Interviewer: How does a small protein grip a surface where greasy side chains and exposed backbone lie among arginines and lysines? That is the problem posed by this TonB C-terminal domain-containing protein from Bacteroidaceae.

The target sequence is: MPEFPGGMPALMEFIRKNLRHDKAEKKERVIIQIVVDKKGNATNPVVLRSTNPALDEEALRIVSLMPKWKPGRQAGKNRNVKFVFPVAFEPSVRNTN

The starting minibinder, 63 residues long, is: MNEKDIILATAREFKEMLRAGEEAAKKSRDLARYFATVKQGMLEVMEENRKNPAFAFFDDNEQ

Predicted structure:
């Protein structure tokens, strides 16, 4: 399993801090597929599913900002690993919902 | 990149990642809210992967 620097907690914080929600009119998700290559680069981003295409570009922009990951390993070798994750958008964050 | 050189993470590995996120979410209300949405999205993708073998997002074989 490839690992974002600092693990899942840091990945979530990275997305939360950098994601712009201005185009989200409700709770929405974009499902992104990337390949974390043998060198740790987040490459080949693809939108697998999206509830609002206007948000796709922002989700892809987040991938372009990612630092190098710790590459996935198998049998003692770094491997190119397909990784899928949601990017969650929230409308205004003033109250619940 | 050649698709033959790309491997898939297992469903077990994704579940372990979700557990780590849940532990971190205990430390931050903002992360807890965000993580709930992330977890739901991941579970939906894993279910779709099981229903549609042509969508090789995860290696669903834990055997």
């Amino acid at each position: 399993m490839p690992e974002f620097p600092g693990g899942m907690p840091a990945l979530m914080e990275f997305i939360r801090k950098n994601l712009r929600h201005d185009k989200a009119e409700k709770k929405e998700r974009v499902i992104i597929q990337i390949v974390v290559d043998k060198k740790g680069n987040a490459t080949n981003p693809v939108v697998l599913r999206s509830t609002n295409p206007a948000l796709d570009e922002e989700a892809l922009r987040i991938v372009s900002l990612m630092p190098k990951w710790k590459p996935g390993r198998q049998a003692g070798k770094n491997r190119n690993v397909k990784f899928v994750f949601p990017v969650a958008f929230e409308p205004s964050v003033r109250n619940t919902n | 990149m050649n698709e033959k050189d790309i491997i898939l993470a297992t469903a077990r590995e994704f579940k372990e990642m979700l557990r780590a996120g849940e532990e971190a979410a205990k430390k931050s209300r903002d992360l807890a809210r965000y993580f709930a949405t992330v977890k739901q999205g991941m579970l939906e993708v894993m279910e779709e992967n099981r229903k549609n073998p042509a969508f090789a997002f995860f290696d669903d074989n834990e055997q």

Designer: It meets that surface with two helices and the loops at either end. Every binding outcome here is a prediction, drawn from computed structures of the two proteins together, with nothing measured.

Interviewer: What does p.Ile7Asn do in the binder's opening loop?

Designer: Predicted affinity holds steady. Ile7 rests against the target's Gln74, Arg79 and Val81. Asparagine gives up that packing but keeps the backbone hydrogen bonds to target Asn80 and Lys82 and adds a bond to the Asn80 backbone, which may compensate. Only improvements enter the parent sequence, our running best, so isoleucine stays.

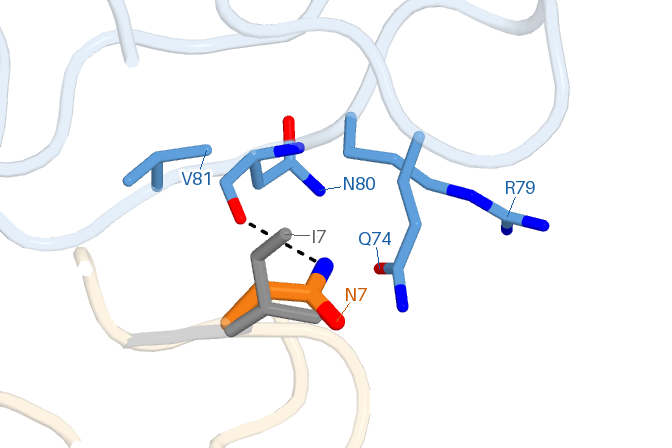
The p.Ile7Asn substitution, old side chain gray and new orange, with target Gln74, Arg79, Asn80 and Val81 in blue. Throughout, dashed lines are the polar contacts of just the one model drawn; only those that persist from model to model count as bonds in the text.

Interviewer: And p.Asp30Gln, in the second helix?

Designer: The modeled complex is about as stable as before. Aspartate only grazes the target's Arg16, whereas glutamine lies against it. The closer fit may be offset by losing a negative charge near that arginine.

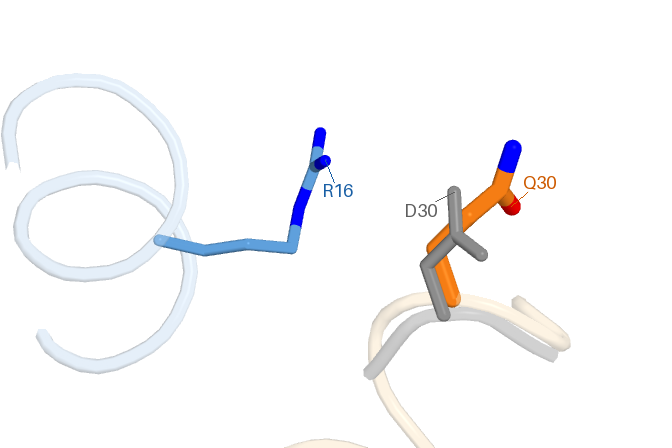
The p.Asp30Gln substitution beside target Arg16.

Interviewer: How does the pair p.Val45Ile/p.Phe58Lys fare?

Designer: It is predicted to stabilize the complex, and both substitutions enter the parent sequence. In the second helix, Ile45 keeps valine's contacts with target strand residues Ile31 and Val84 and also reaches Phe85. Position 58, in the closing loop, has no lasting target contact either way, though nearby Phe55 replaces Phe57 against target Leu48. Fuller hydrophobic packing is a plausible cause, but neither substitution can be credited alone.

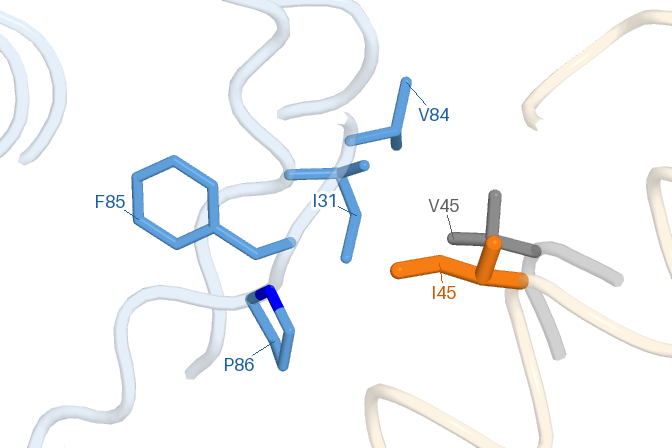
The p.Val45Ile substitution with target Ile31, Val84, Phe85 and Pro86.

Interviewer: What about p.Gln40Ala?

Designer: Predicted affinity hardly moves. This second-helix glutamine hydrogen-bonds to the target's Arg29, which alanine scarcely reaches, so that bond appears dispensable.

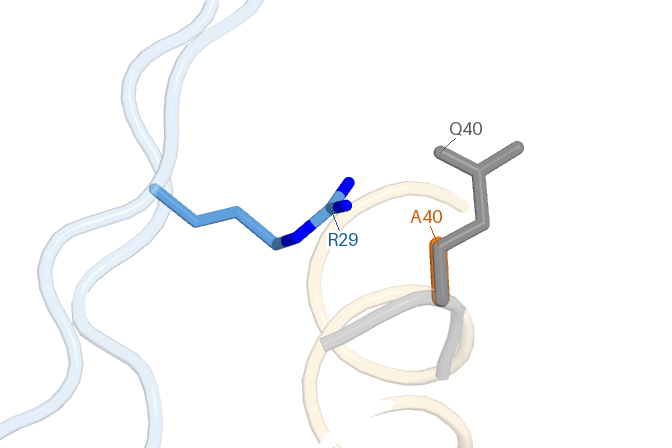
The p.Gln40Ala substitution beside target Arg29.

Interviewer: Back in the opening loop, what comes of p.Ala9Ile?

Designer: Predicted affinity rises, and Ile9 is carried forward. Alanine brushes the target's Val81 and Lys82; isoleucine extends that light contact to Pro2 and Phe83. Binder Met42 also settles against target Met8. The larger side chain may cover this mostly nonpolar patch better.

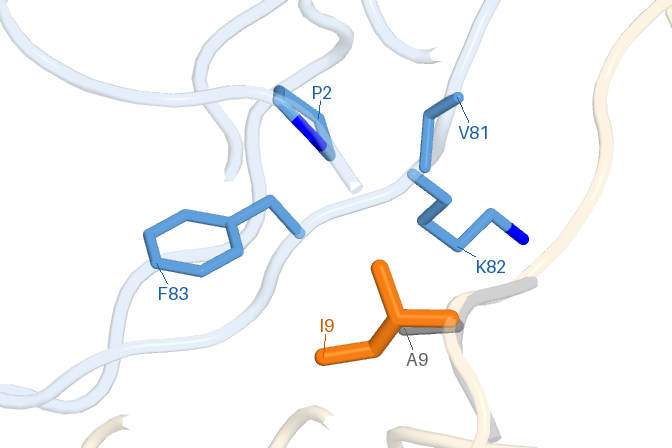
The p.Ala9Ile substitution with target Pro2, Val81, Lys82 and Phe83.

Interviewer: What happens with p.Gly41Ile, in the second helix?

Designer: There is no clear change in predicted stability. Glycine skims the target's Arg29, Ile31 and Pro86, while isoleucine presses against these and Ala88. However, binder Val38 loses target Met12, and binder Ile45 loses Val84 and Phe85, so the gains and losses may cancel.

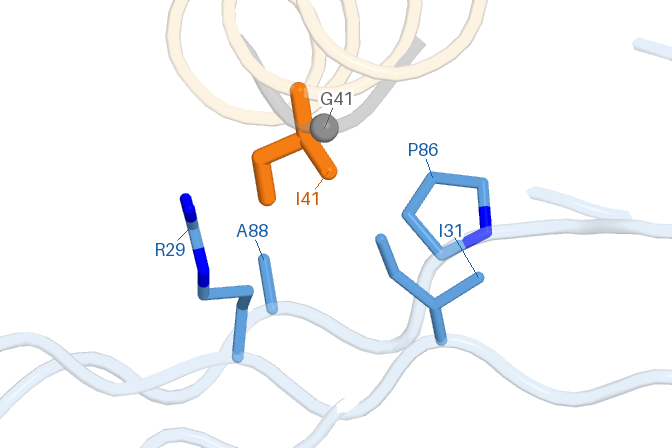
The p.Gly41Ile substitution with target Arg29, Ile31, Pro86 and Ala88.

Interviewer: And p.Ile45Tyr?

Designer: Predicted affinity falls sharply. Isoleucine fits against the target's Ile31, Val84 and Phe85, but with tyrosine the binder cannot be placed reliably, so its contacts are unknown. The bulky ring and its hydroxyl may not fit this hydrophobic spot.

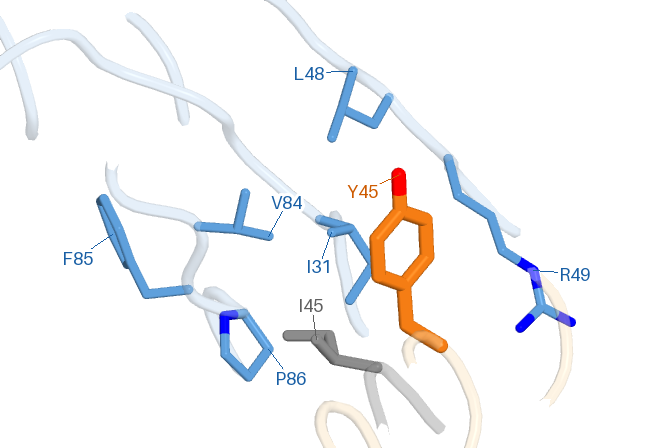
The p.Ile45Tyr substitution with target Ile31, Leu48, Arg49, Val84, Phe85 and Pro86.

Interviewer: What does the round with p.Val38Ile show?

Designer: Predicted stability stays level. Valine, in the second helix, sits against the target's Met12; isoleucine makes only glancing contact with Met8, Met12, Pro86 and Ala88. The extra carbon brings no closer fit here.

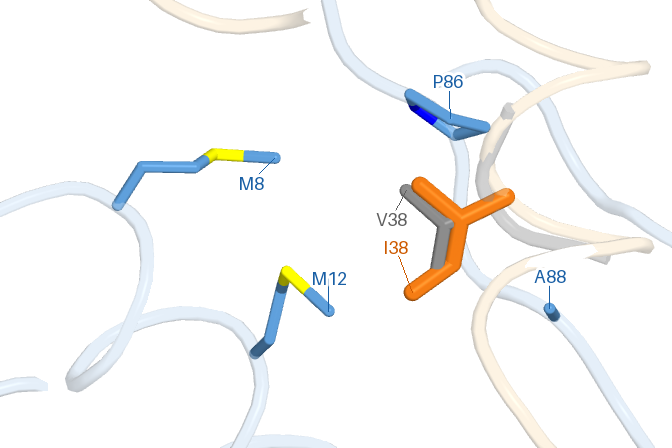
The p.Val38Ile substitution with target Met8, Met12, Pro86 and Ala88.

Interviewer: How about p.Leu31His, earlier in that helix?

Designer: It is neutral for predicted affinity. Leucine leans on Met12 and Glu13 in a target helix, whereas histidine hydrogen-bonds to that glutamate. A polar interaction seems able to replace the packing.

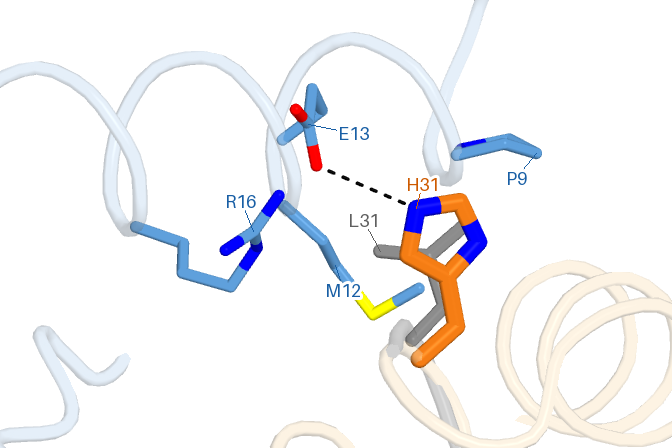
The p.Leu31His substitution with target Pro9, Met12, Glu13 and Arg16.

Interviewer: What does p.Asp5Ser do?

Designer: The complex is predicted to be similarly stable. Either residue in this loop position only brushes the target's Asn80, and binder Met1 loses contact with target Val35 at no evident cost.

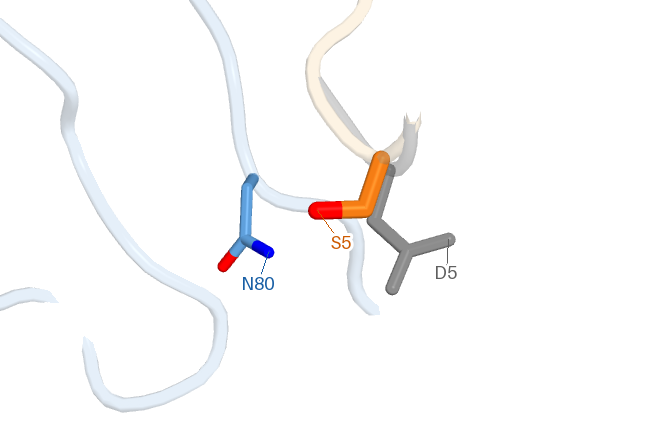
The p.Asp5Ser substitution beside target Asn80.

Interviewer: And p.Leu8Met, in the same loop?

Designer: Predicted affinity is essentially unchanged. Both side chains lie against the target's Lys82, whose long hydrocarbon stem probably suits either.

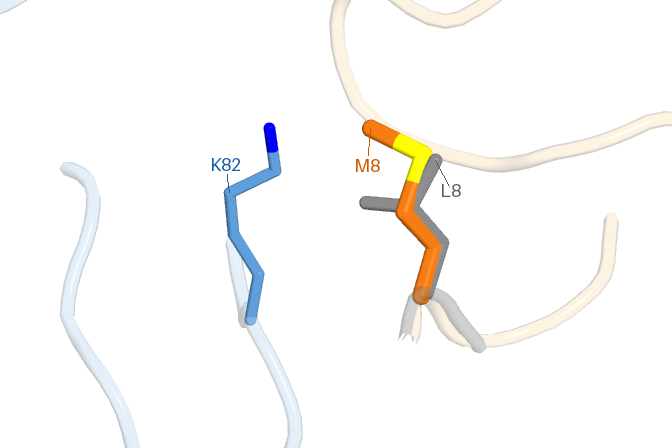
The p.Leu8Met substitution beside target Lys82.

Interviewer: What follows from p.Gly41Ala?

Designer: It is predicted to destabilize the complex. Alanine meets the target's Arg29 and Pro86 more closely than glycine does, but binder Val38, Met42 and Ile45 lose target Met12, Met8 and Phe85, respectively. The helix may sit differently. Size alone cannot explain this, since isoleucine is tolerated; perhaps alanine adds too little packing to repay the disturbance.

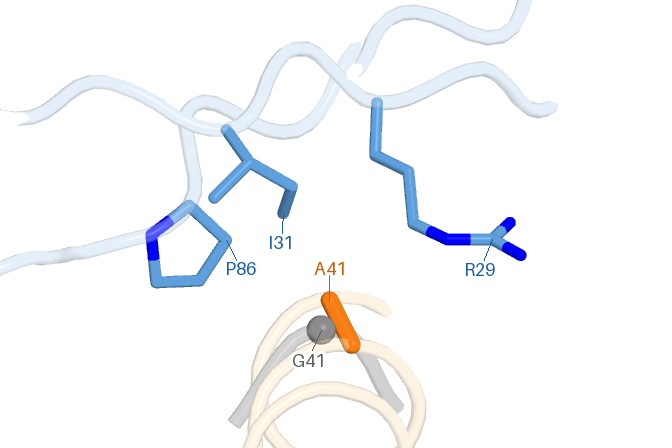
The p.Gly41Ala substitution with target Arg29, Ile31 and Pro86.

Interviewer: What about p.Ala54His, in the closing loop?

Designer: Predicted affinity rises, so His54 joins the parent sequence. Neither alanine nor histidine keeps steady contact with the target, and the contacts leave the gain unexplained.

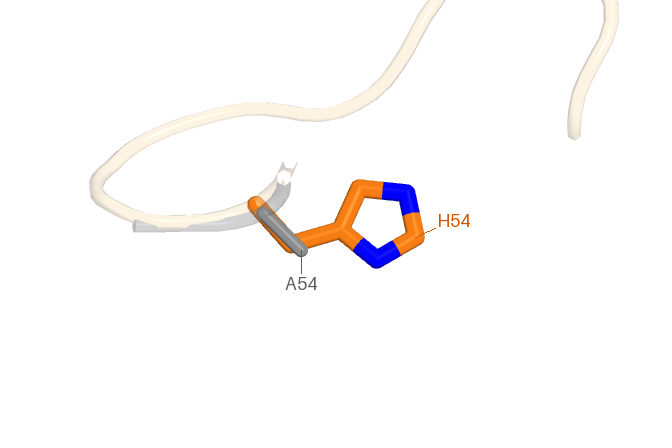
The p.Ala54His substitution, with no target residue near enough to draw.

Interviewer: How does p.Tyr34Ile/p.Val38Ile compare?

Designer: Together they leave predicted stability about the same. In the second helix, Tyr34 contacts the target's Arg16, His21, Ala88 and Glu90 and hydrogen-bonds to the Ala88 backbone. Ile34 retains only Arg16 and Glu90. Ile38 closes in on target Met12, which valine only grazes in this parent, while binder Phe35 loses it. Compensation is possible, but the pair does not isolate the effect of Ile34.

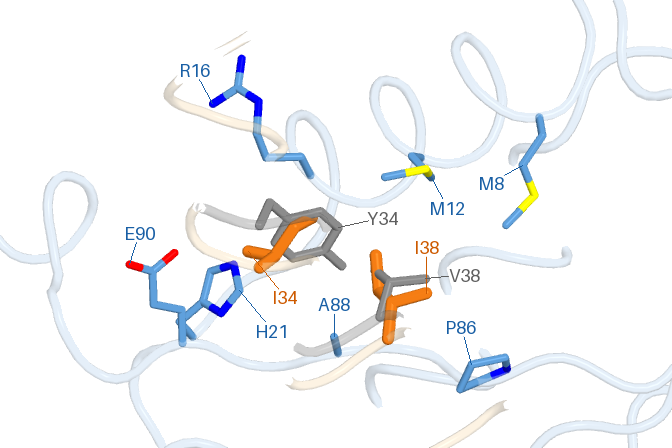
The p.Tyr34Ile/p.Val38Ile substitutions with target Met8, Met12, Arg16, His21, Pro86, Ala88 and Glu90.

Interviewer: And p.Ile9Asp?

Designer: Predicted affinity falls. In the current parent, Ile9 rests on the target's Phe83; aspartate contacts target Met1 instead. A carboxylate is costly to strip of water, so it probably suits this greasy patch poorly, consistent with isoleucine also outranking alanine.

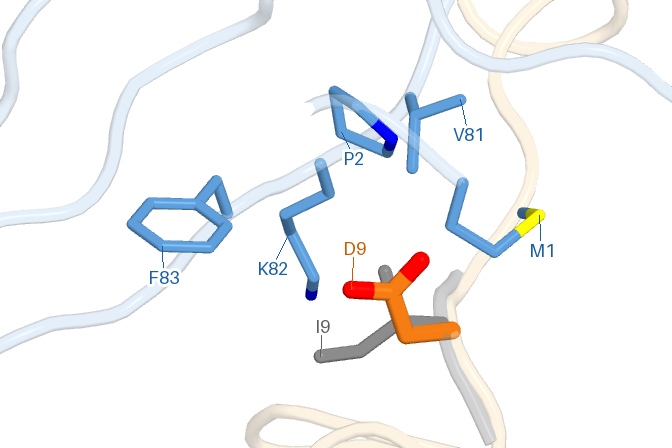
The p.Ile9Asp substitution with target Met1, Pro2, Val81, Lys82 and Phe83.

Interviewer: What does p.Met1Thr do at the binder's tip?

Designer: It makes little difference to predicted affinity. Threonine touches the target's Asn80 as methionine does. The salt bridge from binder Arg33 to target Glu90 disappears without apparent penalty.

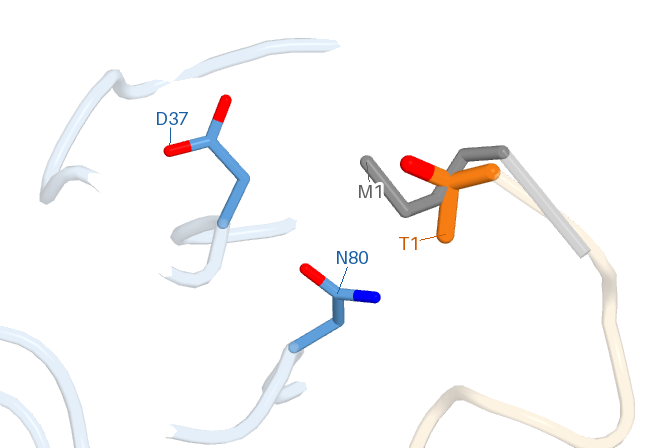
The p.Met1Thr substitution with target Asp37 and Asn80.

Interviewer: How does p.Tyr34Arg fare?

Designer: Arginine is predicted to destabilize the complex. It gives up tyrosine's contacts with the target's His21, Ala88 and Glu90, including the backbone hydrogen bond, and puts a positive charge against target Arg16. Isoleucine also loses that bond yet is tolerated alongside Ile38, so repulsion seems a likely contributor.

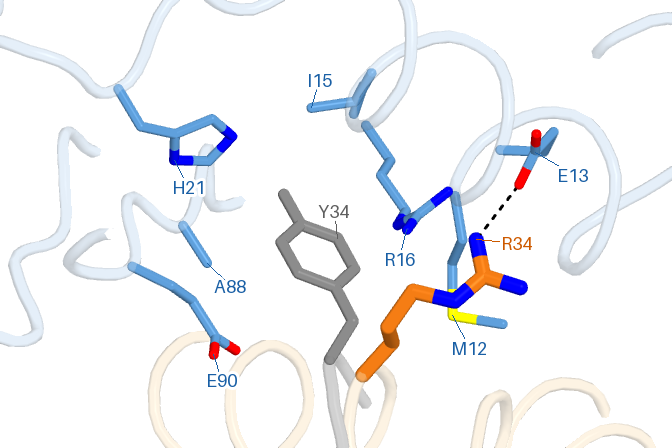
The p.Tyr34Arg substitution with target residues including Arg16, His21, Ala88 and Glu90.

Interviewer: Which design ranks highest overall?

Designer: The one carrying p.Ala9Ile/p.Val45Ile/p.Ala54His/p.Phe58Lys, whose predicted affinity is far above the starting design's and whose interface is modeled with confidence.

Its sequence is: MNEKDIILITAREFKEMLRAGEEAAKKSRDLARYFATVKQGMLEIMEENRKNPHFAFKDDNEQ

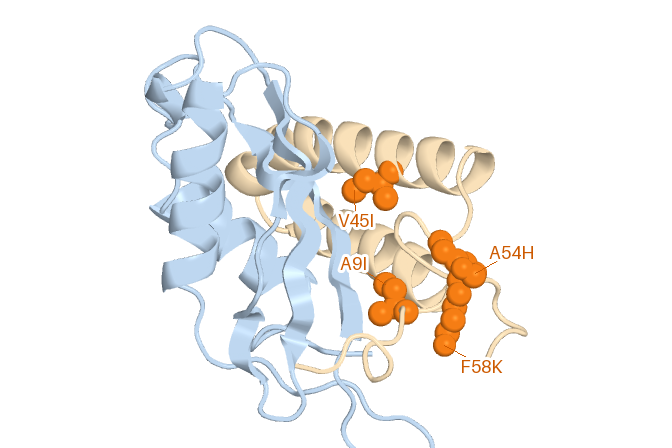
The final complex, target pale blue and binder pale orange, with side chains that differ from the start as orange spheres.

Interviewer: So what does this target want from a binder?

Designer: The predictions favor backbone pairing supported by well-fitted hydrophobic side chains. Binder position 7 pairs with target Asn80 and Lys82, whether it is isoleucine or asparagine. Isoleucine at 9 covers target Phe83, and isoleucine at 45, favored together with Lys58, spans target Ile31, Val84 and Phe85. Tyrosine at 34 suits the region around target Arg16 and Ala88, while binder Glu44 and Glu48 supply negative charge for target Arg29 and Arg49, although no round varies those glutamates. Histidine is favored at 54 for reasons the contacts do not reveal.

Binder positions 1, 5, 8, 30, 31, 38 and 40 tolerate the alternatives tried. The predictions argue against aspartate at 9, arginine at 34, alanine in place of glycine at 41 and, most strongly, tyrosine at 45. They also favor judging the interface as a whole, because a new contact at one position can come with losses at its neighbors.